# Side-chain choices in a minibinder against ESAT-6

The target was the type VII secretion system protein ESAT-6 from Micrococcaceae: MTDAPKINATMADLDAAAHAGPFRQALTGGKRITFPDPGEMEWTKAEEFLNDLIKASTQEMVKKWLSEEDFKKLMDAKLNLYQINELGRRIMAHYEAIFGPQEKGTGSTGS

The starting binder had 91 residues: SEEEEVDRRFARFAARVIRRLIRRGESDEEIHEIAARFLLLFPDEEGARMLLEELIREFGEEAARRLIREMRRWAERNGNRELLRVLERLA

Backbone model:
């Protein structure tokens, strides 16, 4: 009846996985920085990004995962400790759905 | 408010990460260290209580409160007074 090997998932199922999207933060002077969407990365790189979300400081994250241009913009903004900690919370909040239960269908990051 | 929504999502992130670390068999020391970092990132007592609420949602009240007690003992061993202050408010 169902003896033949079964394909358990398709590329479409992989594409339907929950997406966080990039995280964009406005700074003064009309400037903006962008953290990448791990869903667009090759998987070993995405795993590194997700591990850094868990273990790295906000300062390590901004130095490693922002472009050189965006890192310079952030450093030029001269955020104080409260501001950089708030940025860290907002970054982690943005990516929280990646760590939740996987639901089939549309992504869950559009809150 | 937008600030409250960010705090709740951060609390959910933290609880989900802690669950993931536990399920993967990470050491208690590493779990407590990471959980402590999350607790200390909350800007006020209300935010830290949101983390407890999300831990209860992920694990149930008994397991969530056991984690808090374990973290208190860990903080005492490490002399982390700031963390102890936060944890006393969650007791």
């Amino acid at each position: 009846m169902t003896d033949a090997p079964k394909i358990n998932a398709t590329m479409a199922d992989l594409d339907a996985a929950a997406h966080a999207g990039p995280f964009r933060q406005a700074l003064t002077g009309g400037k903006r920085i962008t953290f990448p969407d791990p869903g667009e990365m090759e998987w070993t790189k995405a795993e590194e990004f997700l591990n850094d979300l868990i273990k790295a400081s906000t300062q390590e994250m901004v130095k490693k995962w922002l472009s050189e241009e965006d890192f310079k913009k952030l450093m030029d903004a001269k955020l104080n400790l409260y501001q950089i900690n708030e940025l860290g919370r907002r970054i982690m909040a943005h990516y929280e759905a990646i760590f939740g239960p996987q639901e089939k269908g549309t992504g869950s990051t559009g809150s | 408010s937008e600030e409250e929504e960010v705090d709740r999502r951060f609390a959910r992130f933290a609880a989900r990460v802690i669950r993931r670390l536990i399920r993967r068999g990470e050491s208690d020391e590493e779990i407590h260290e990471i959980a402590a970092r999350f607790l200390l990132l909350f800007p006020d007592e209300e935010g830290a209580r949101m983390l407890l609420e999300e831990l209860i949602r992920e694990f149930g009240e008994e397991a969530a409160r056991r984690l808090i007690r374990e973290m208190r003992r860990w903080a005492e061993r490490n002399g982390n007074r700031e963390l102890l202050r936060v944890l006393e408010r969650l007791a």

The largely helical target site combined hydrophobic L53, I54, M92 and F99 with charged K55, R89, R90 and E96. Binder helix 1 laid F10, F13 and V17 against the hydrophobic patch, while helix 2 reached target I54, K55, N85, R89 and M92.

All structures and binding effects here were computed and would need experimental confirmation. Each candidate was built from and compared with the reference, the best design so far.

## 1. Positions 13 and 30

With F to V at position 13 and E to R at position 30, predicted binding was disfavoured. The smaller V13 no longer reached target L53, and R30 replaced a salt bridge to target K55 with like charges in proximity. Both mutations plausibly contributed, and neither was kept.

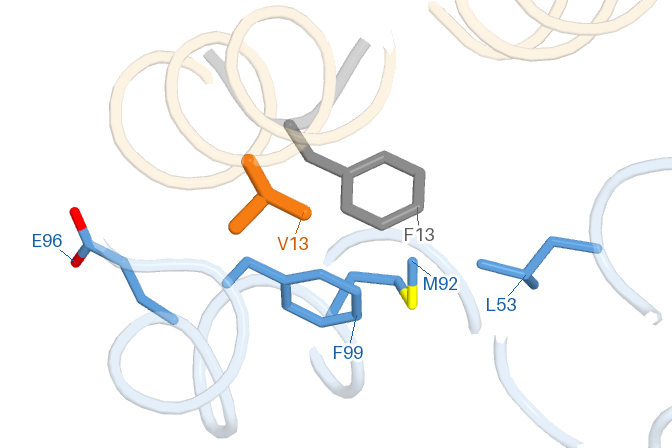
F to V at position 13, with the old side chain gray, the new one orange, and target L53, M92, E96 and F99 blue. These views use one predicted model apiece and draw its polar contacts as dashes; a bond that most other predictions lack is treated as absent in the text.

## 2. Positions 3 and 10

Introduced together, E to Q at position 3 and F to Y at position 10 improved predicted affinity. E3 had lacked a steady partner, whereas Q3 hydrogen-bonded to target E86 and R90. An amide both donates and accepts hydrogen bonds, which may suit this oppositely charged pair. Y10 preserved the packing against target R89 and M92. This candidate became the reference.

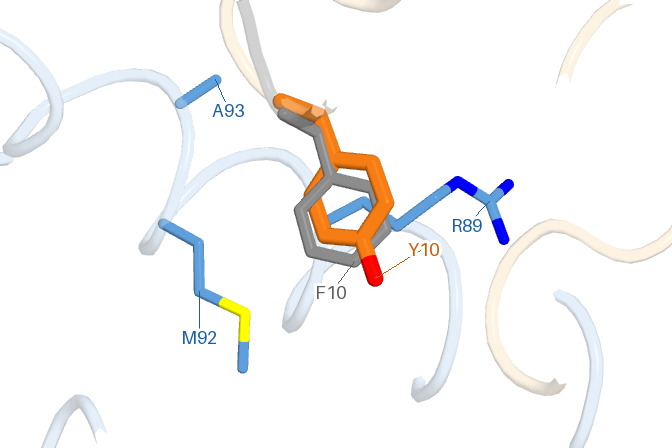
F to Y at position 10, beside target R89, M92 and A93.

## 3. Positions 16 and 24

For R to Y at position 16 and R to H at position 24, much weaker binding was computed. Y16 still touched target F99 but gave up G100 and, being neutral, the salt bridge to E96. Binder R24 had only grazed target N51, so position 16 seemed the likelier cause. The reference stood.

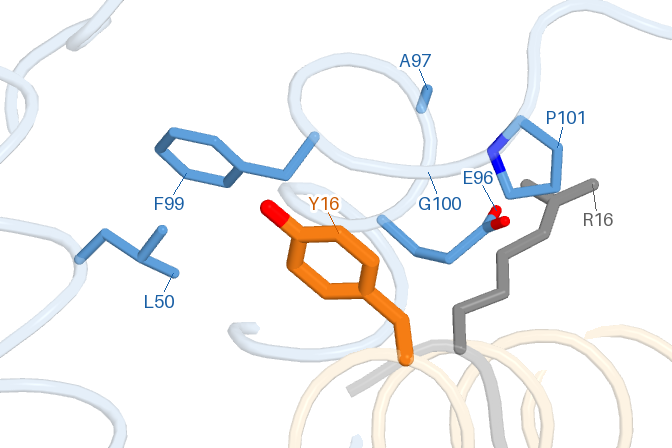
R to Y at position 16, near target E96, F99 and G100.

## 4. Positions 17 and 51

V to A at position 17 with L to F at position 51 was predicted to favour binding. A17 kept target I54 and released F99. Meanwhile, binder F13 gained target I54, and binder R16 hydrogen-bonded to the target backbone at F99 and G100. Alanine may have let helix 1 settle closer, although binder F51, without steady target contacts in helix 3, could have acted indirectly. Both mutations entered the reference.

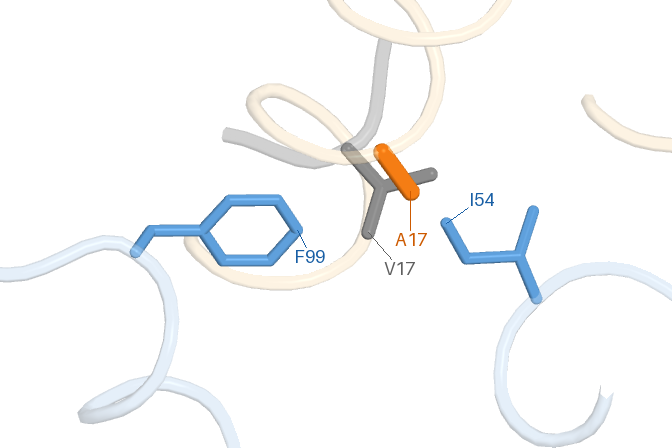
V to A at position 17, beside target I54 and F99.

## 5. Positions 6 and 9

With V to W at position 6 and R to H at position 9, the modelled interaction was disfavoured. W6 extended its packing from target R90 to A93 and H94. H9 hydrogen-bonded to target E96 but lost arginine's bonds to the A93 and H94 backbone, perhaps outweighing the gains. Neither mutation was kept.

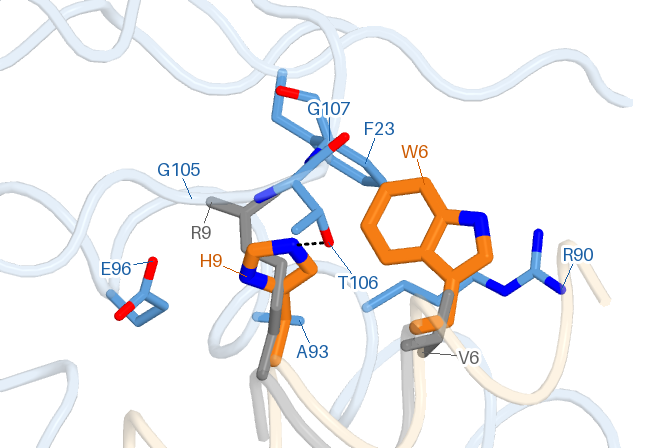
V to W at position 6 and R to H at position 9, near target R90, A93 and E96.

## 6. Positions 13 and 34

Introducing F to W at position 13 and I to L at position 34 severely compromised predicted affinity, and no reliable complex emerged. F13 had fitted among target L53, I54, M92, Y95, E96 and F99, and I34 against target K55. The larger indole may have crowded the hydrophobic patch. The reference remained.

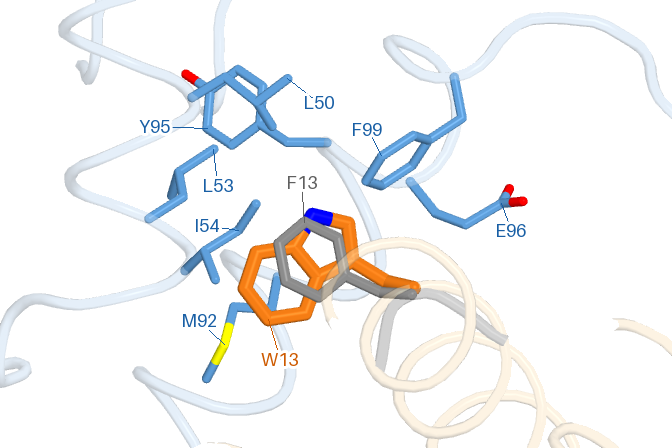
F to W at position 13, overlaid on the reference pose among target L53, M92 and F99.

## 7. Positions 13 and 24

Computed binding for F to R at position 13 and R to H at position 24 was far weaker. The binder could not be placed with confidence, plausibly because a charged group had replaced a ring in largely nonpolar surroundings. Both mutations were dropped.

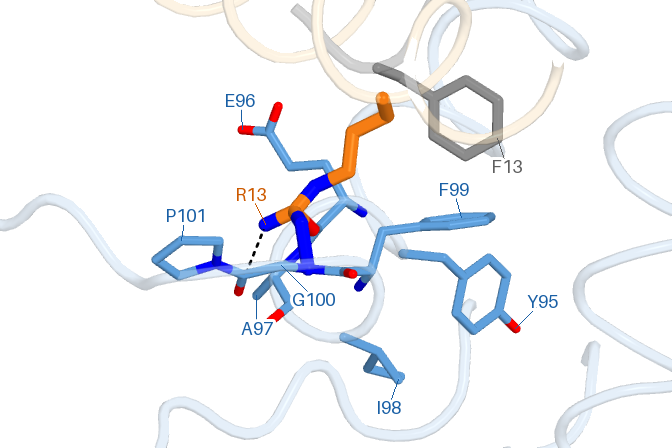
F to R at position 13, near target Y95, E96 and F99.

## 8. Positions 6 and 26

V to D at position 6 with E to W at position 26 was highly unfavourable for predicted binding and was discarded. V6 had rested against target R90, and loop residue E26 had paired with target K55. Losing nonpolar packing and a salt bridge could explain the result, but the new geometry was uncertain.

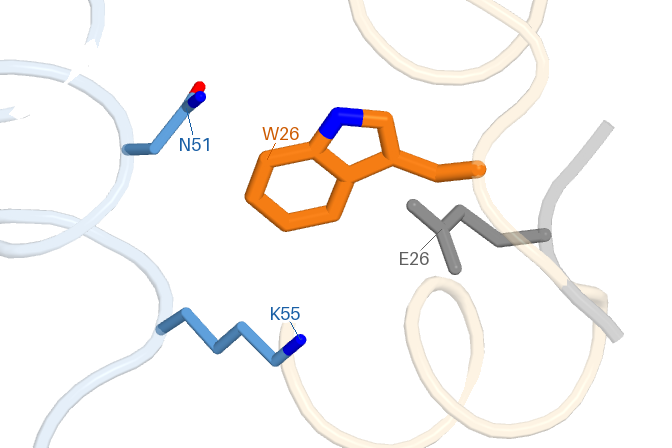
E to W at position 26, near target N51 and K55.

## 9. Positions 3 and 17

Under Q to E at position 3 and A to L at position 17, the modelled interaction was strongly disfavoured, with no dependable pose. Glutamate removed the amide that had linked target E86 and R90, while leucine may have been too bulky beside target I54. The reference stood.

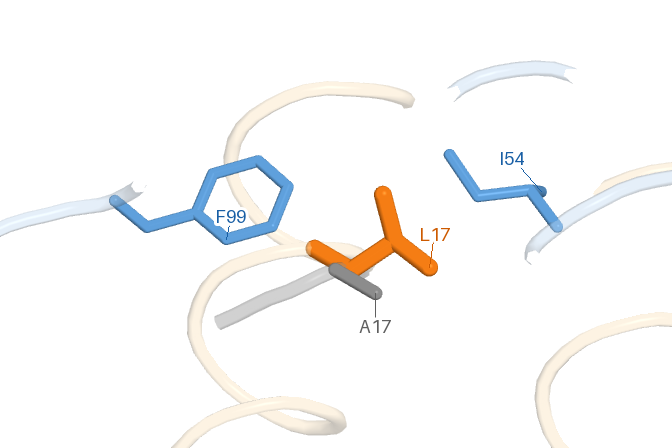
A to L at position 17, beside target I54 and F99.

## 10. Positions 13 and 43

Together, F to I at position 13 and P to Y at position 43 sharply reduced predicted affinity and left the binding mode unresolved. Branched isoleucine probably could not reproduce the ring's broad packing, and replacing proline may have altered the loop that met target R89. Neither was retained.

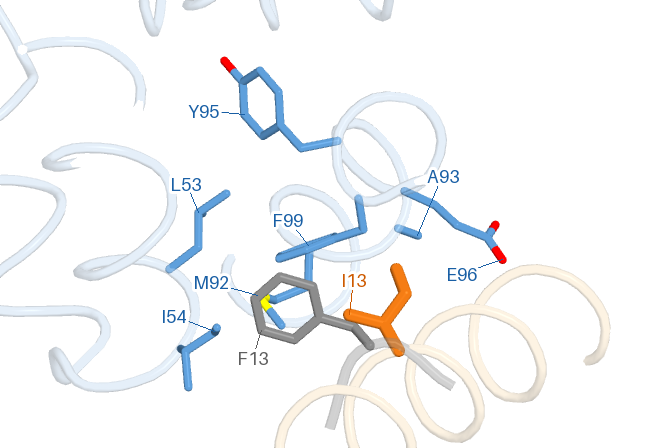
F to I at position 13, among target L53, M92 and F99.

## 11. Positions 20 and 26

For R to P at position 20 and E to L at position 26, much weaker binding was computed. P20 kept target F99 but lost L50 and the hydrogen bond to N51. The binder shifted, possibly because proline distorted helix 1, and the salt bridges from positions 26 and 30 to target K55 disappeared. The candidate was dropped.

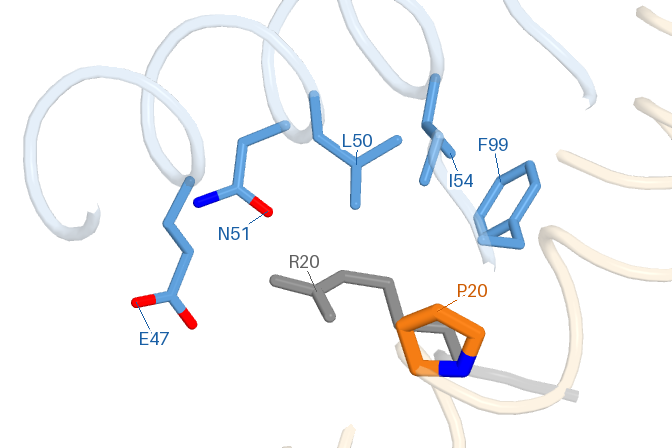
R to P at position 20, near target L50, N51 and F99.

## 12. Positions 16 and 37

R to I at position 16 with R to T at position 37 was unfavourable for predicted binding. I16 touched target F99 and Q102 but could supply neither the E96 salt bridge nor arginine's bonds to the target backbone. The shorter T37 lost the hydrogen bond to the backbone of target K55. The reference remained.

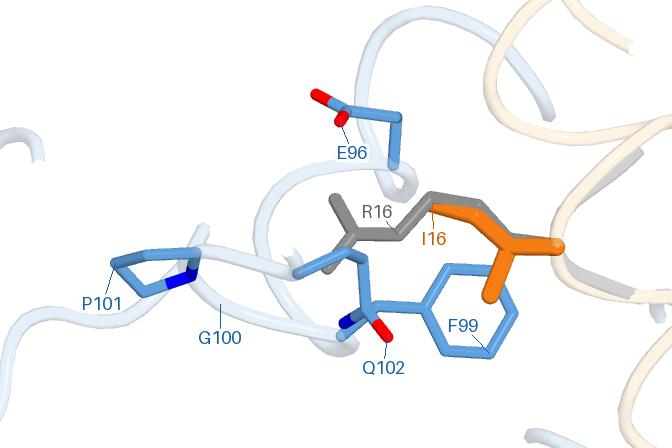
R to I at position 16, near target E96, F99 and Q102.

## 13. Positions 37 and 38

With R to E at position 37 and F to E at position 38, predicted binding was heavily disfavoured, and no trustworthy arrangement was found. F38 had covered target I54 and M92, probably poor neighbours for a carboxylate, and glutamate could not donate the hydrogen bond made by binder R37. Both mutations were discarded.

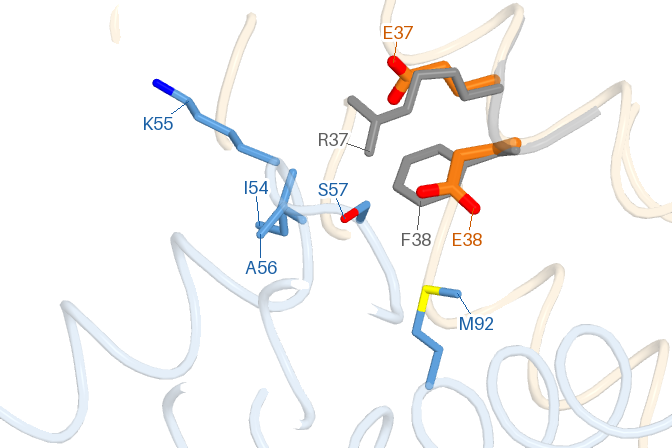
R to E at position 37 and F to E at position 38, overlaid on the reference pose near target I54, K55 and M92.

## 14. Positions 21 and 38

Introducing L to Q at position 21 and F to L at position 38 compromised predicted affinity. Q21 still met target I54, but L38 lost that residue and only brushed target M92, suggesting that leucine lacked the ring's reach. Binder E30 also lost its salt bridge to target K55. The reference stood.

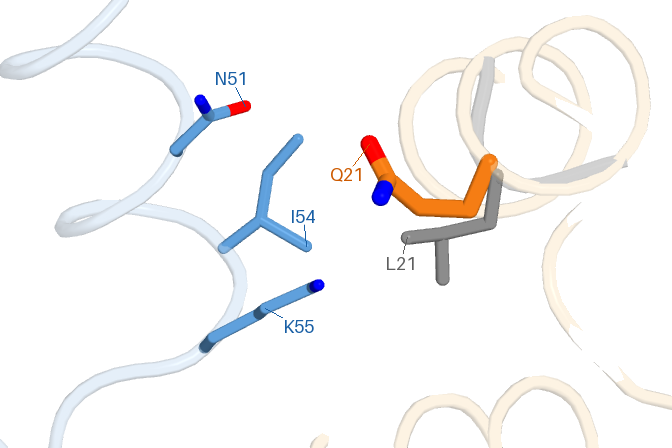
L to Q at position 21, near target N51, I54 and K55.

## 15. Positions 34 and 37

Computed binding for I to V at position 34 and R to M at position 37 was weaker. Binder I34 had packed against target K55, and binder R37 had hydrogen-bonded to that lysine's backbone. Their replacements made only glancing contacts, apparently loosening the hold of helix 2, and were not kept.

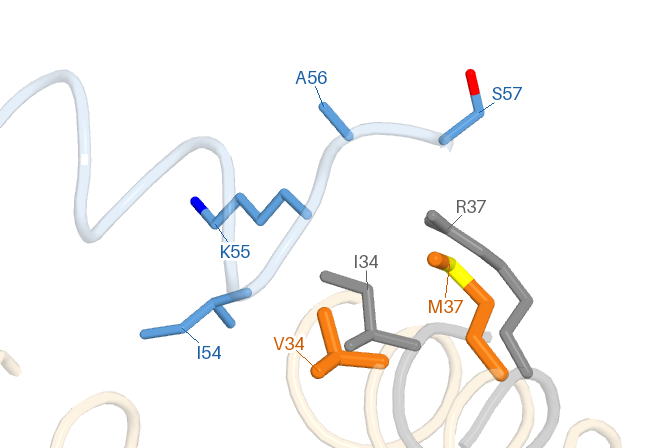
I to V at position 34 and R to M at position 37, near target I54 and K55.

## 16. Positions 26 and 37

E to M at position 26 with R to L at position 37 was predicted to be unfavourable for binding. M26 exchanged a salt bridge to target K55 for simple packing, and L37 found no lasting partner. This lysine seemed better served by polar contacts. The reference remained.

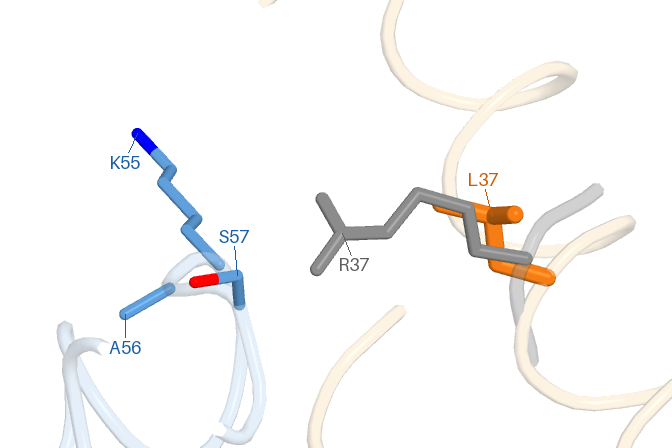
R to L at position 37, near target K55, A56 and S57.

## 17. Positions 3 and 13

Under Q to D at position 3 and F to I at position 13, the modelled interaction was strongly disfavoured, and the binder's placement was uncertain. Aspartate may have repelled target E86, while isoleucine again removed the ring from the hydrophobic patch. Neither mutation was retained.

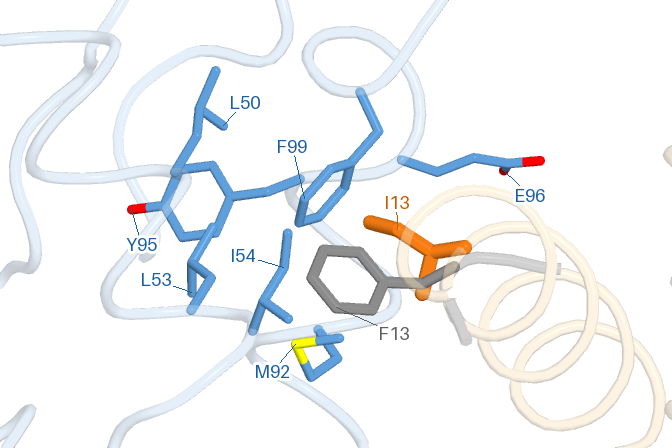
F to I at position 13, among target I54, M92, Y95 and F99.

## 18. Positions 3 and 20

Together, Q to E at position 3 and R to L at position 20 lowered predicted affinity and were discarded. E3 lost the hydrogen bonds to target E86 and R90, and L20 retained target F99 but not L50 or N51. Because a defined pose survived E3 here, L17 probably contributed to the larger loss in candidate 9.

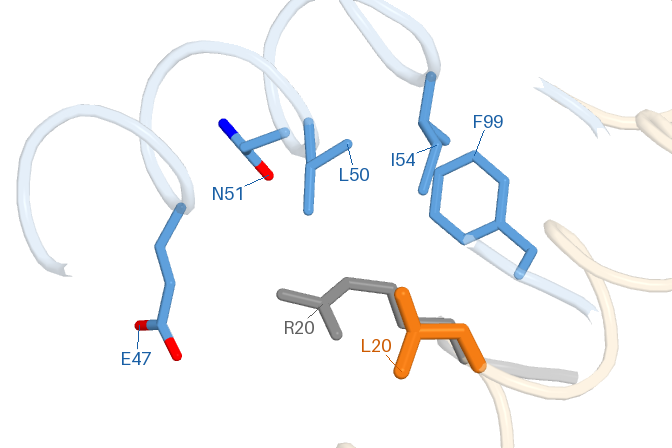
R to L at position 20, near target L50, N51 and F99.

## What the predictions favoured

Candidate 4 was the best overall, with predicted binding far better than at the start. It carried E to Q at position 3, F to Y at position 10, V to A at position 17 and L to F at position 51.

Its sequence was: SEQEEVDRRYARFAARAIRRLIRRGESDEEIHEIAARFLLLFPDEEGARMFLEELIREFGEEAARRLIREMRRWAERNGNRELLRVLERLA

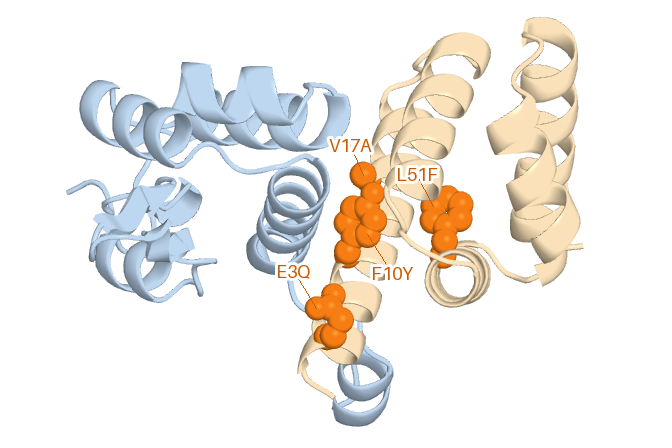
The final complex, with the target pale blue, the binder pale orange and the mutated side chains as orange spheres.

Because mutations came in pairs, the preferences of individual positions remained inferences. The predictions favoured phenylalanine at binder positions 13 and 38, covering the hydrophobic surface around target I54 and M92, with a small residue at position 17. Every candidate that replaced F13, whether with a smaller, larger or charged side chain, fared worse.

Around this core, they favoured matched polar partners: an amide at position 3 for target E86 and R90, arginine at 16 for target E96 and the nearby backbone, and glutamates at 26 and 30 for target K55. Arginines at 9, 20 and 37 supplied further hydrogen bonds, while binder V6, Y10 and I34 added packing. The changes to avoid were charge in the hydrophobic patch, bulk at position 17, an acid at position 3, proline within helix 1, and nonpolar replacements for side chains that formed salt bridges or hydrogen bonds.